Biochemist: The target is an Lrp/AsnC family transcriptional regulator from Thermoprotei: MPIYNVYIVSYDEKFIEEVERELSRLSRILKKSRSIVVKSLYYYRVECQGEEELGSALKRLVDVGVISWAKVERTMG

The starting antibody Fv, numbered sequentially along each chain, is: VH: QVQLVQSGAEVKKPGASVKVSCKAFGYTFTSYDIHWVRQAPGQGLEWVGWIDPNSGKTNYAQKFQGRVTMTRDTSISTAYMELSRLRSDDTAVYYCARYTLASPEDEIWGQGTMVTVSS VL: DIQMTQSPSSVSASVGDRVTIACRASESVKRAFNWYQQRPGKAPQLLIYAASKLASGVPSRFSGSGSGTDFTLTINSLQPEDFATYYCQQLFSYPETFGGGTKLEIK

Predicted complex (target, then binder):
Amino acid sequence: MPIYNVYIVSYDEKFIEEVERELSRLSRILKKSRSIVVKSLYYYRVECQGEEELGSALKRLVDVGVISWAKVERTMG
Amino acid sequence: QVQLVQSGAEVKKPGASVKVSCKAFGYTFTSYDIHWVRQAPGQGLEWVGWIDPNSGKTNYAQKFQGRVTMTRDTSISTAYMELSRLRSDDTAVYYCARYTLASPEDEIWGQGTMVTVSS
Amino acid sequence: DIQMTQSPSSVSASVGDRVTIACRASESVKRAFNWYQQRPGKAPQLLIYAASKLASGVPSRFSGSGSGTDFTLTINSLQPEDFATYYCQQLFSYPETFGGGTKLEIK
């Protein structure tokens, strides 16, 4: 099953739990961390069958303003 | 064929409890939150809370905290909402709905369950 | 809690009219905002999500606009099937809240 890096910028910590629930619904979170220097930046390594569905969900979260920015990139494949 | 089917209408006396069921068909039950929303006769919509069927985690509107319990049975793809210490202003149609912020186009509502609380 | 104030509470209009319904949030909900249509005796149906995006199968005569606190639903060239009650909803903050509704009636 493919592995992806997910980068998320959110300036509102109240949404991070909800974002992580969405990630867990669409993928298996293997690792997560938060930048000590850039407090709004979150990193996740996830195992997911389909990048397209994951990317679409993240774009909708950006569109509604829950997160400011997101990026998905494949690590193995 | 994706649908949510709710249990039938209930008539209760003040002080009793009611448990409404919501059975999911045609999709992976654990992949979406189940929200509960009620509507008193002739009135608007009021959010009660949600349950994440995968983890069992819940979030309740403060107004219902202490009186509402949301549960699920993943083996039969069914969510439940139990409301205790009923009073007449709990008379409403109770809907279950599947939706998320990330997948709004997957939104489906149950048919509603009328709960009447009267002496 | 975020209060959603919907106006007008009812509107009377004719087939072919353009109708605009407003909804105001007591604090910013950004674009975490939906519009619903509810016909008598039926569950609500999603019309607009993310403030402006049409839900699947919704006719293009419906449009939504706004961000932050002020939102509108516009129906261009009203059809007989559009006579229903419309609700706004914010999904930005818990508890999620709905507007009081706007009943659209035939003139």

Structural biologist: All structures and binding outcomes here are predictions, with no affinity measurements behind them.

Biochemist: Does the light-chain Lys30→Leu variant still hold onto the target as well as before?

Structural biologist: Lys30 rests against the target's Gly65. The variant is predicted to hold on less well, so the starting Fv remains the working design. No reliable pose emerges, but this spot may prefer a long, positive side chain.

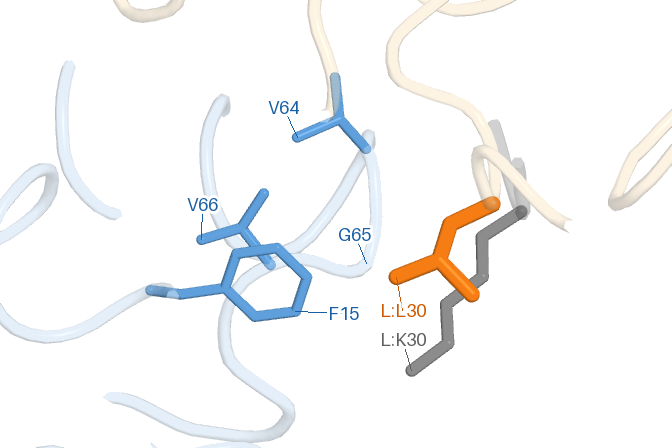
Light-chain Lys30→Leu, old side chain gray and new orange, with target Phe15, Val64, Gly65 and Val66 in blue. Here and below, any dashes link polar atoms that lie close in one sampled model; the discussion ignores those that don't recur across predictions.

Biochemist: How should heavy-chain Trp50→Ala/Ala102→Gln affect complex formation?

Structural biologist: Trp50 lies against target Arg21, while Ala102 nestles among target Glu22, Ala57 and Leu61, its backbone hydrogen-bonding to Arg60. Complex formation is predicted to be strongly disfavoured. There is no dependable structure, but lost aromatic packing or crowding at 102 could be responsible.

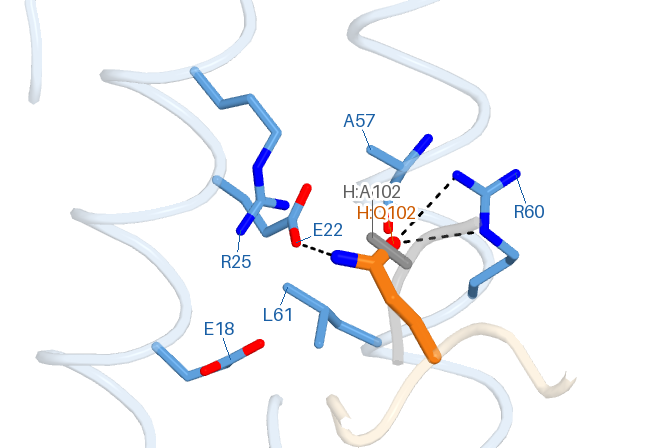
Heavy-chain Ala102→Gln with target Glu22, Ala57, Arg60 and Leu61.

Biochemist: Can I order light-chain Arg31→Tyr/Phe92→Arg without losing binding?

Structural biologist: Arg31 touches target Asp63 and Val64 and hydrogen-bonds to their backbones; Phe92 meets target Phe15. Predicted binding holds steady, and the working design stays. Tyr31 keeps only the Val64 packing, while Arg92 forms a salt bridge with target Asp12, perhaps offsetting the losses.

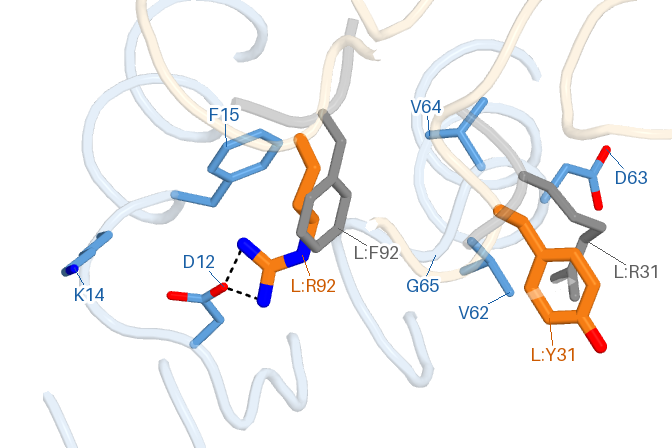
Light-chain Arg31→Tyr/Phe92→Arg with target Asp12, Phe15, Asp63 and Val64.

Biochemist: Does heavy-chain Ser31→Trp/Ser103→Gln retain, exceed or fall short of the working design's binding?

Structural biologist: Ser31's backbone hydrogen-bonds to target Arg25, and Ser103 grazes target Arg60. The variant is predicted to retain it, and is not adopted. Trp31 keeps the backbone bond and Gln103 only brushes the target, so the extra bulk apparently adds little.

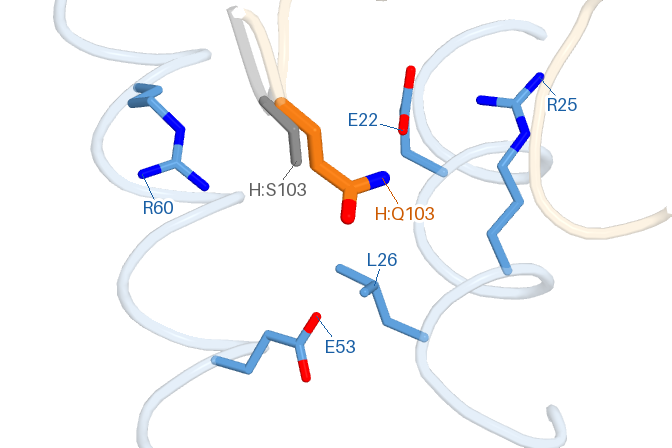
Heavy-chain Ser103→Gln with target Glu22, Leu26, Glu53 and Arg60.

Biochemist: Verdict on light-chain Lys30→Arg/Phe92→Tyr?

Structural biologist: These sit against target Gly65 and Phe15, respectively. The pair is predicted to be beneficial and enters the working design. Both contacts persist, Arg30 adds a hydrogen bond to Gly65's backbone, and heavy-chain Tyr32 meets target Arg25. The new bond may help, though neither mutation can be credited alone.

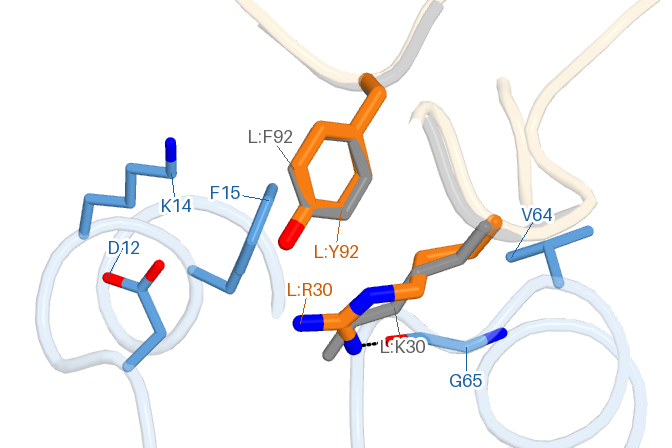
Light-chain Lys30→Arg/Phe92→Tyr with target Phe15 and Gly65.

Biochemist: What's the verdict on light-chain Ala32→Leu?

Structural biologist: Ala32 shares a backbone hydrogen bond with target Val64. The verdict is favourable: predicted binding improves, and Leu32 is kept. It trades that bond for packing against target Phe15 and Val64, probably covering this hydrophobic patch better. Elsewhere, heavy-chain Asp33 and Asp52 gain salt bridges to target arginines, although some heavy-chain packing is lost.

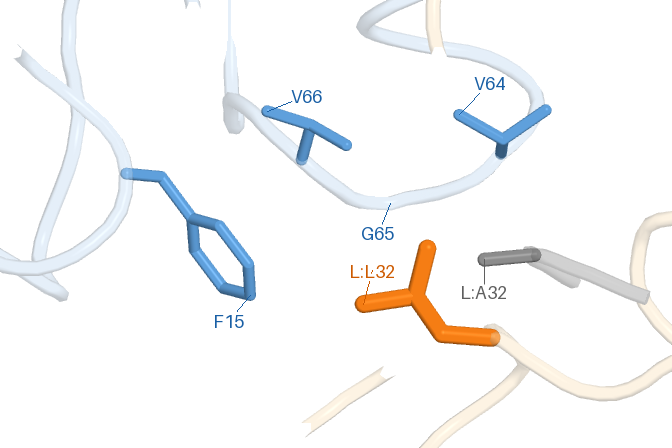
Light-chain Ala32→Leu with target Phe15, Val64, Gly65 and Val66.

Biochemist: With heavy-chain Thr100→Ile/light-chain Tyr92→Asp, does the antibody hold on as well?

Structural biologist: Thr100 hydrogen-bonds to target Glu22; Tyr92 lies against target Lys14 and Phe15, with a backbone bond to Lys14. No, the modelled hold is weaker. Ile100 has no stable contact and Asp92 only skims its neighbours. Losing either the threonine hydroxyl or the aromatic ring could explain it.

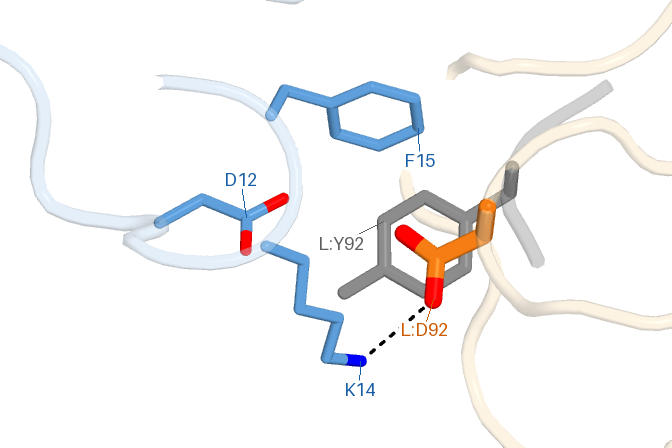
Light-chain Tyr92→Asp with target Asp12, Lys14 and Phe15.

Biochemist: What would heavy-chain Asp33→Ile/Asn54→Tyr with light-chain Arg30→Asn do to complex formation?

Structural biologist: Asp33 pairs with target Arg21 and Arg25, and Asn54 grazes Arg25. Arg30 now engages target Asp12 as well as Gly65. Complex formation is predicted to be disfavoured. Ile33 merely leans on Arg21, while Tyr54 and Asn30 find no steady partner, so lost charge pairing is a likely cause.

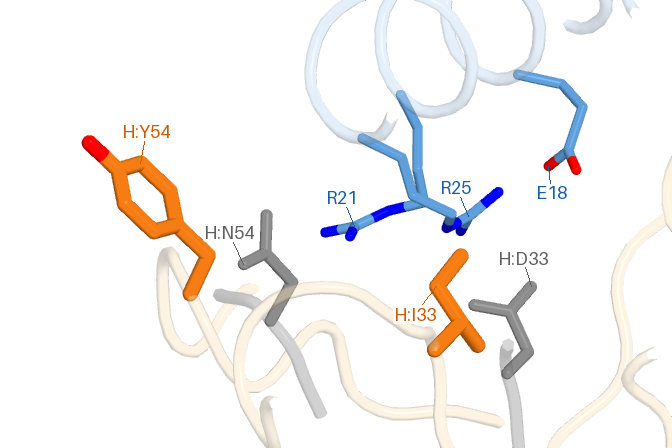
Heavy-chain Asp33→Ile/Asn54→Tyr with target Glu18, Arg21 and Arg25.

Biochemist: Is heavy-chain Asp33→Gly/Thr100→His safe to order?

Structural biologist: Asp33 bridges those same arginines, despite lying near target Glu18, and Thr100 bonds to target Glu22. No, binding is expected to drop sharply. The model finds no trustworthy arrangement, but removing both polar partners of this charged helix is plausibly costly.

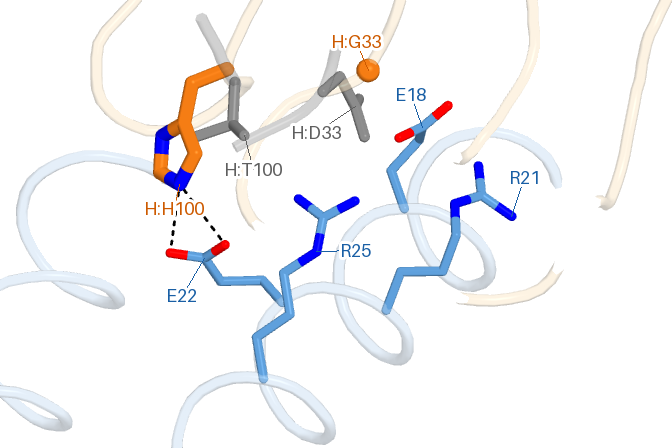
Heavy-chain Asp33→Gly/Thr100→His with target Glu18, Arg21, Glu22 and Arg25.

Biochemist: How does heavy-chain Tyr99→Phe with light-chain Arg31→Lys/Glu96→Trp compare with the working design?

Structural biologist: Tyr99 and Glu96 have no lasting target contact, and Arg31 by now only brushes target Val64. Computed binding exceeds the working design's, so all three carry forward. Lys31 packs against Val64 and hydrogen-bonds to target Asp63's backbone. Heavy-chain Thr100 and Pro104 gain contacts with target Arg25 and Val64, respectively. Phe99 and Trp96 still make no steady contact; they might act indirectly, but the contributions cannot be separated.

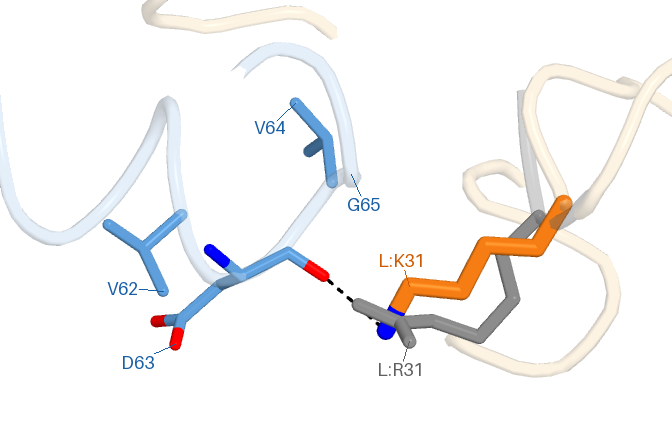
Light-chain Arg31→Lys with target Asp63 and Val64.

Biochemist: Verdict on heavy-chain Pro104→Ala/light-chain Tyr92→Arg?

Structural biologist: Pro104 rests on target Val64; Tyr92 spans target Asp12, Lys14 and Phe15, hydrogen-bonding to Asp12 and Lys14. Detrimental, by prediction. Arg92 keeps Phe15 and makes a salt bridge with Asp12, but sits near the positive Lys14, while Ala104 scarcely reaches Val64. Repulsion or reduced packing may outweigh the bridge.

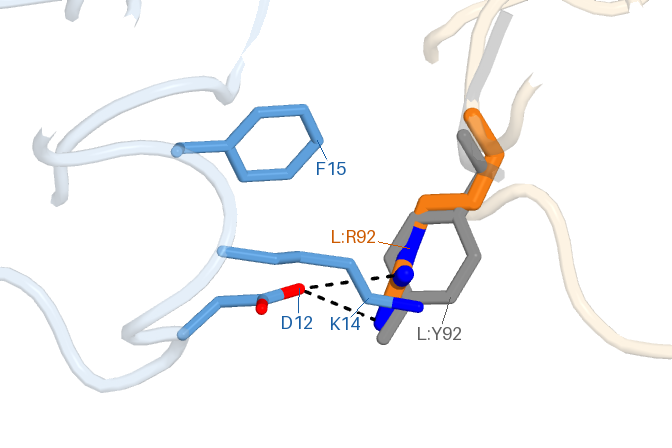
Light-chain Tyr92→Arg with target Asp12, Lys14 and Phe15.

Biochemist: What's the verdict on heavy-chain Asp52→Glu/light-chain Leu32→Ile?

Structural biologist: Asp52 pairs with target Arg21 and Arg25, and Leu32 contacts target Phe15. Neutral: predicted binding is essentially unchanged, and neither is adopted. Glu52 keeps the salt bridges, and Ile32 touches target Phe15 and Gly65. Chemical character seems to matter more here than exact shape.

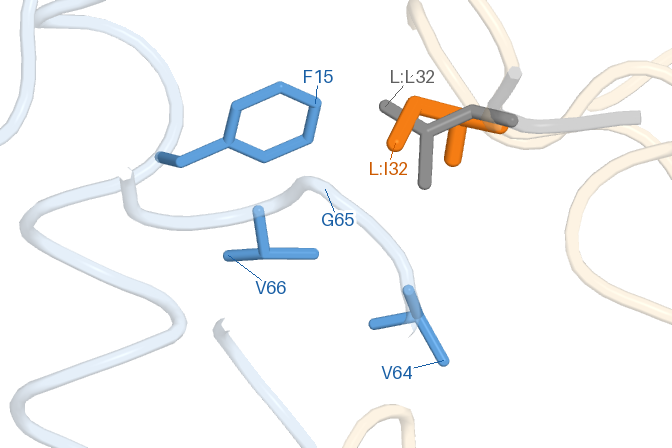
Light-chain Leu32→Ile with target Phe15 and Gly65.

Biochemist: Does light-chain Ala50→Trp hold the target as well as before?

Structural biologist: Ala50 sits against target Val64. Yes, about as well in the prediction, so alanine stays. Trp50 also meets Val64, but light-chain Tyr49 loses its contact there, suggesting that the large ring mostly redistributes packing.

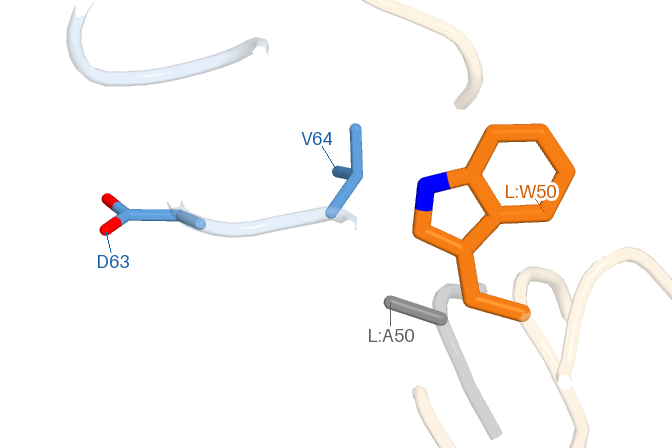
Light-chain Ala50→Trp with target Asp63 and Val64.

Biochemist: What do you predict for complex formation with light-chain Arg30→Leu/Tyr94→Arg?

Structural biologist: Arg30 hydrogen-bonds to target Gly65's backbone, and Tyr94 to target Glu18. It is predicted to be heavily disfavoured. Leu30 loses the bond, and Arg94 pairs with Glu18 but approaches the like-charged target Arg21. Both may hurt, and leucine at 30 is already unfavourable alone in the first design.

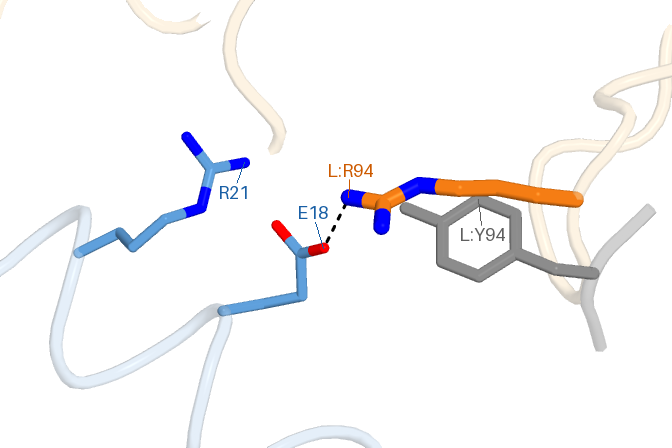
Light-chain Tyr94→Arg with target Glu18 and Arg21.

Biochemist: Can I order heavy-chain Leu101→Tyr/Ala102→Ser without worrying?

Structural biologist: Leu101 touches target Glu18 and Val66; Ala102 touches target Glu22 and Leu61, with its backbone bond to Arg60. Yes, binding is expected to improve, and both join the working design. Tyr101 additionally reaches target Phe15, both backbones bond to Glu22, and so does the serine hydroxyl. Wider packing or the added hydrogen bonds could account for the gain.

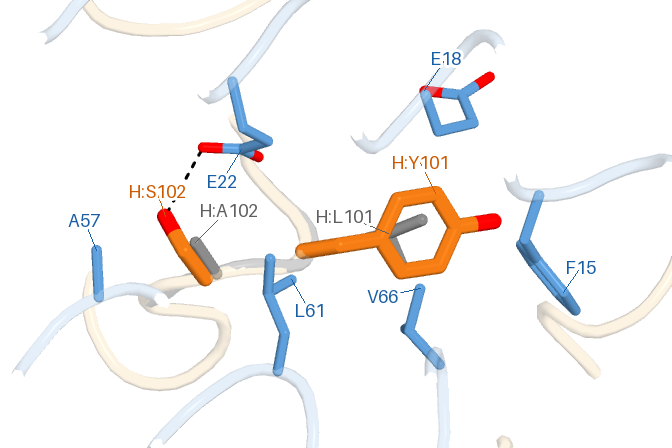
Heavy-chain Leu101→Tyr/Ala102→Ser with target Phe15, Glu18, Glu22, Leu61 and Val66.

Biochemist: Does heavy-chain Ser102→Gly retain, exceed or fall short of that binding?

Structural biologist: Ser102 bonds to target Glu22 and Arg60 and rests against Leu61. The variant is predicted to fall short. Gly102 only grazes Arg60 and Leu61, and heavy-chain Tyr101 loses its backbone bond to Glu22. Having no side chain probably costs packing and loosens the loop.

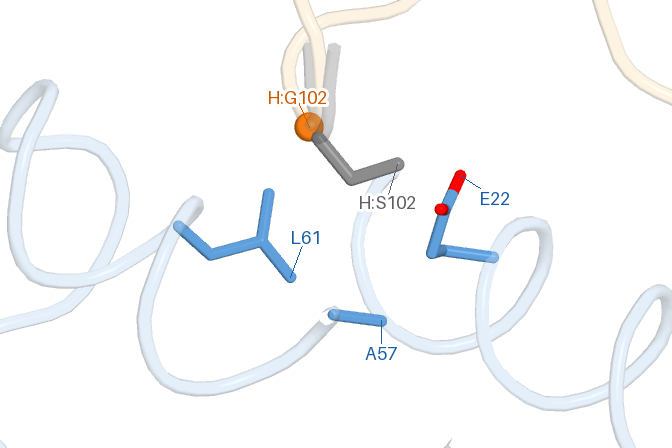
Heavy-chain Ser102→Gly with target Glu22, Ala57 and Leu61.

Biochemist: Verdict on heavy-chain Trp50→Gln?

Structural biologist: Trp50 lies against target Arg21. The change is predicted to be severely detrimental. Gln50 hardly reaches Arg21, and salt bridges vanish between heavy-chain Asp52 and target Arg25, and between heavy-chain Lys57 and target Glu17. The broad ring likely supports the surrounding polar network, which also fits the earlier design with alanine here.

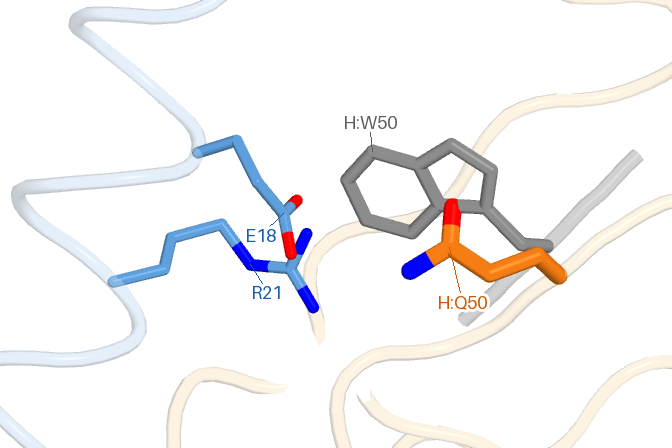
Heavy-chain Trp50→Gln with target Glu18 and Arg21.

Biochemist: What's the verdict on heavy-chain Ser102→Ala?

Structural biologist: Ser102 contacts target Glu22, Arg60 and Leu61, its hydroxyl bonding to Glu22. Neutral: computed binding is about the same, so serine stays. Ala102 packs against Glu22 and Leu61 and keeps the Arg60 bond. The hydrogen bonds from heavy-chain 101 and 102 to Glu22 disappear at little cost, suggesting that Tyr101's packing supplies most of the earlier gain.

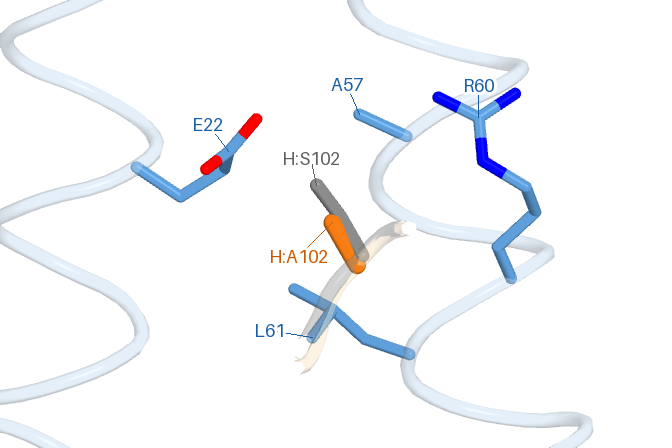
Heavy-chain Ser102→Ala with target Glu22, Ala57, Arg60 and Leu61.

Biochemist: Which design comes out best overall?

Structural biologist: The one with heavy-chain Tyr99→Phe/Leu101→Tyr/Ala102→Ser and light-chain Lys30→Arg/Arg31→Lys/Ala32→Leu/Phe92→Tyr/Glu96→Trp, predicted to bind far better than the start: VH: QVQLVQSGAEVKKPGASVKVSCKAFGYTFTSYDIHWVRQAPGQGLEWVGWIDPNSGKTNYAQKFQGRVTMTRDTSISTAYMELSRLRSDDTAVYYCARFTYSSPEDEIWGQGTMVTVSS VL: DIQMTQSPSSVSASVGDRVTIACRASESVRKLFNWYQQRPGKAPQLLIYAASKLASGVPSRFSGSGSGTDFTLTINSLQPEDFATYYCQQLYSYPWTFGGGTKLEIK

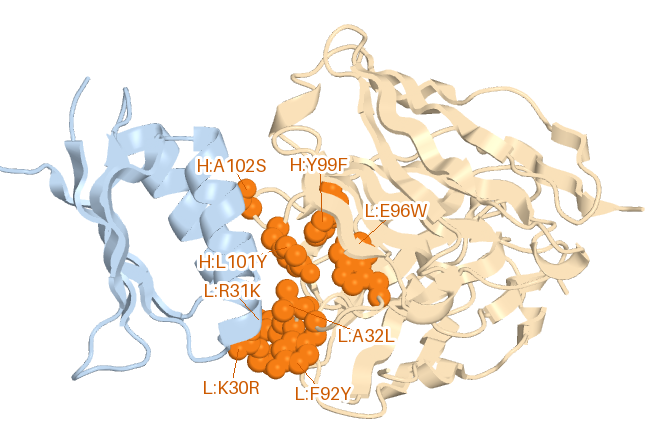
The whole final complex, target pale blue and binder pale orange, with side chains that differ from the start as orange spheres.

Biochemist: So what does this target want from a binder?

Structural biologist: Along the target's charged helix, the predictions favour heavy-chain Trp50 against Arg21, acids at heavy-chain 33 and 52 facing Arg21 and Arg25, and uncharged hydrogen-bond donors, heavy-chain Thr100 and light-chain Tyr94, for Glu22 and Glu18. Heavy-chain 102 does best with a small side chain, alanine or serine.

Around target Phe15, they favour hydrophobic cover: leucine or isoleucine at light-chain 32, and tyrosines at heavy-chain 101 and light-chain 92. Beside target Gly65, they favour a long basic residue at light-chain 30.

They argue against shrinking heavy-chain Trp50, glycine at heavy-chain 102 and leucine at light-chain 30. Less certainly, since those mutations come in combination, they discourage removing heavy-chain Asp33 or adding charge at light-chain 92 or 94, where the target's acidic and basic residues sit side by side.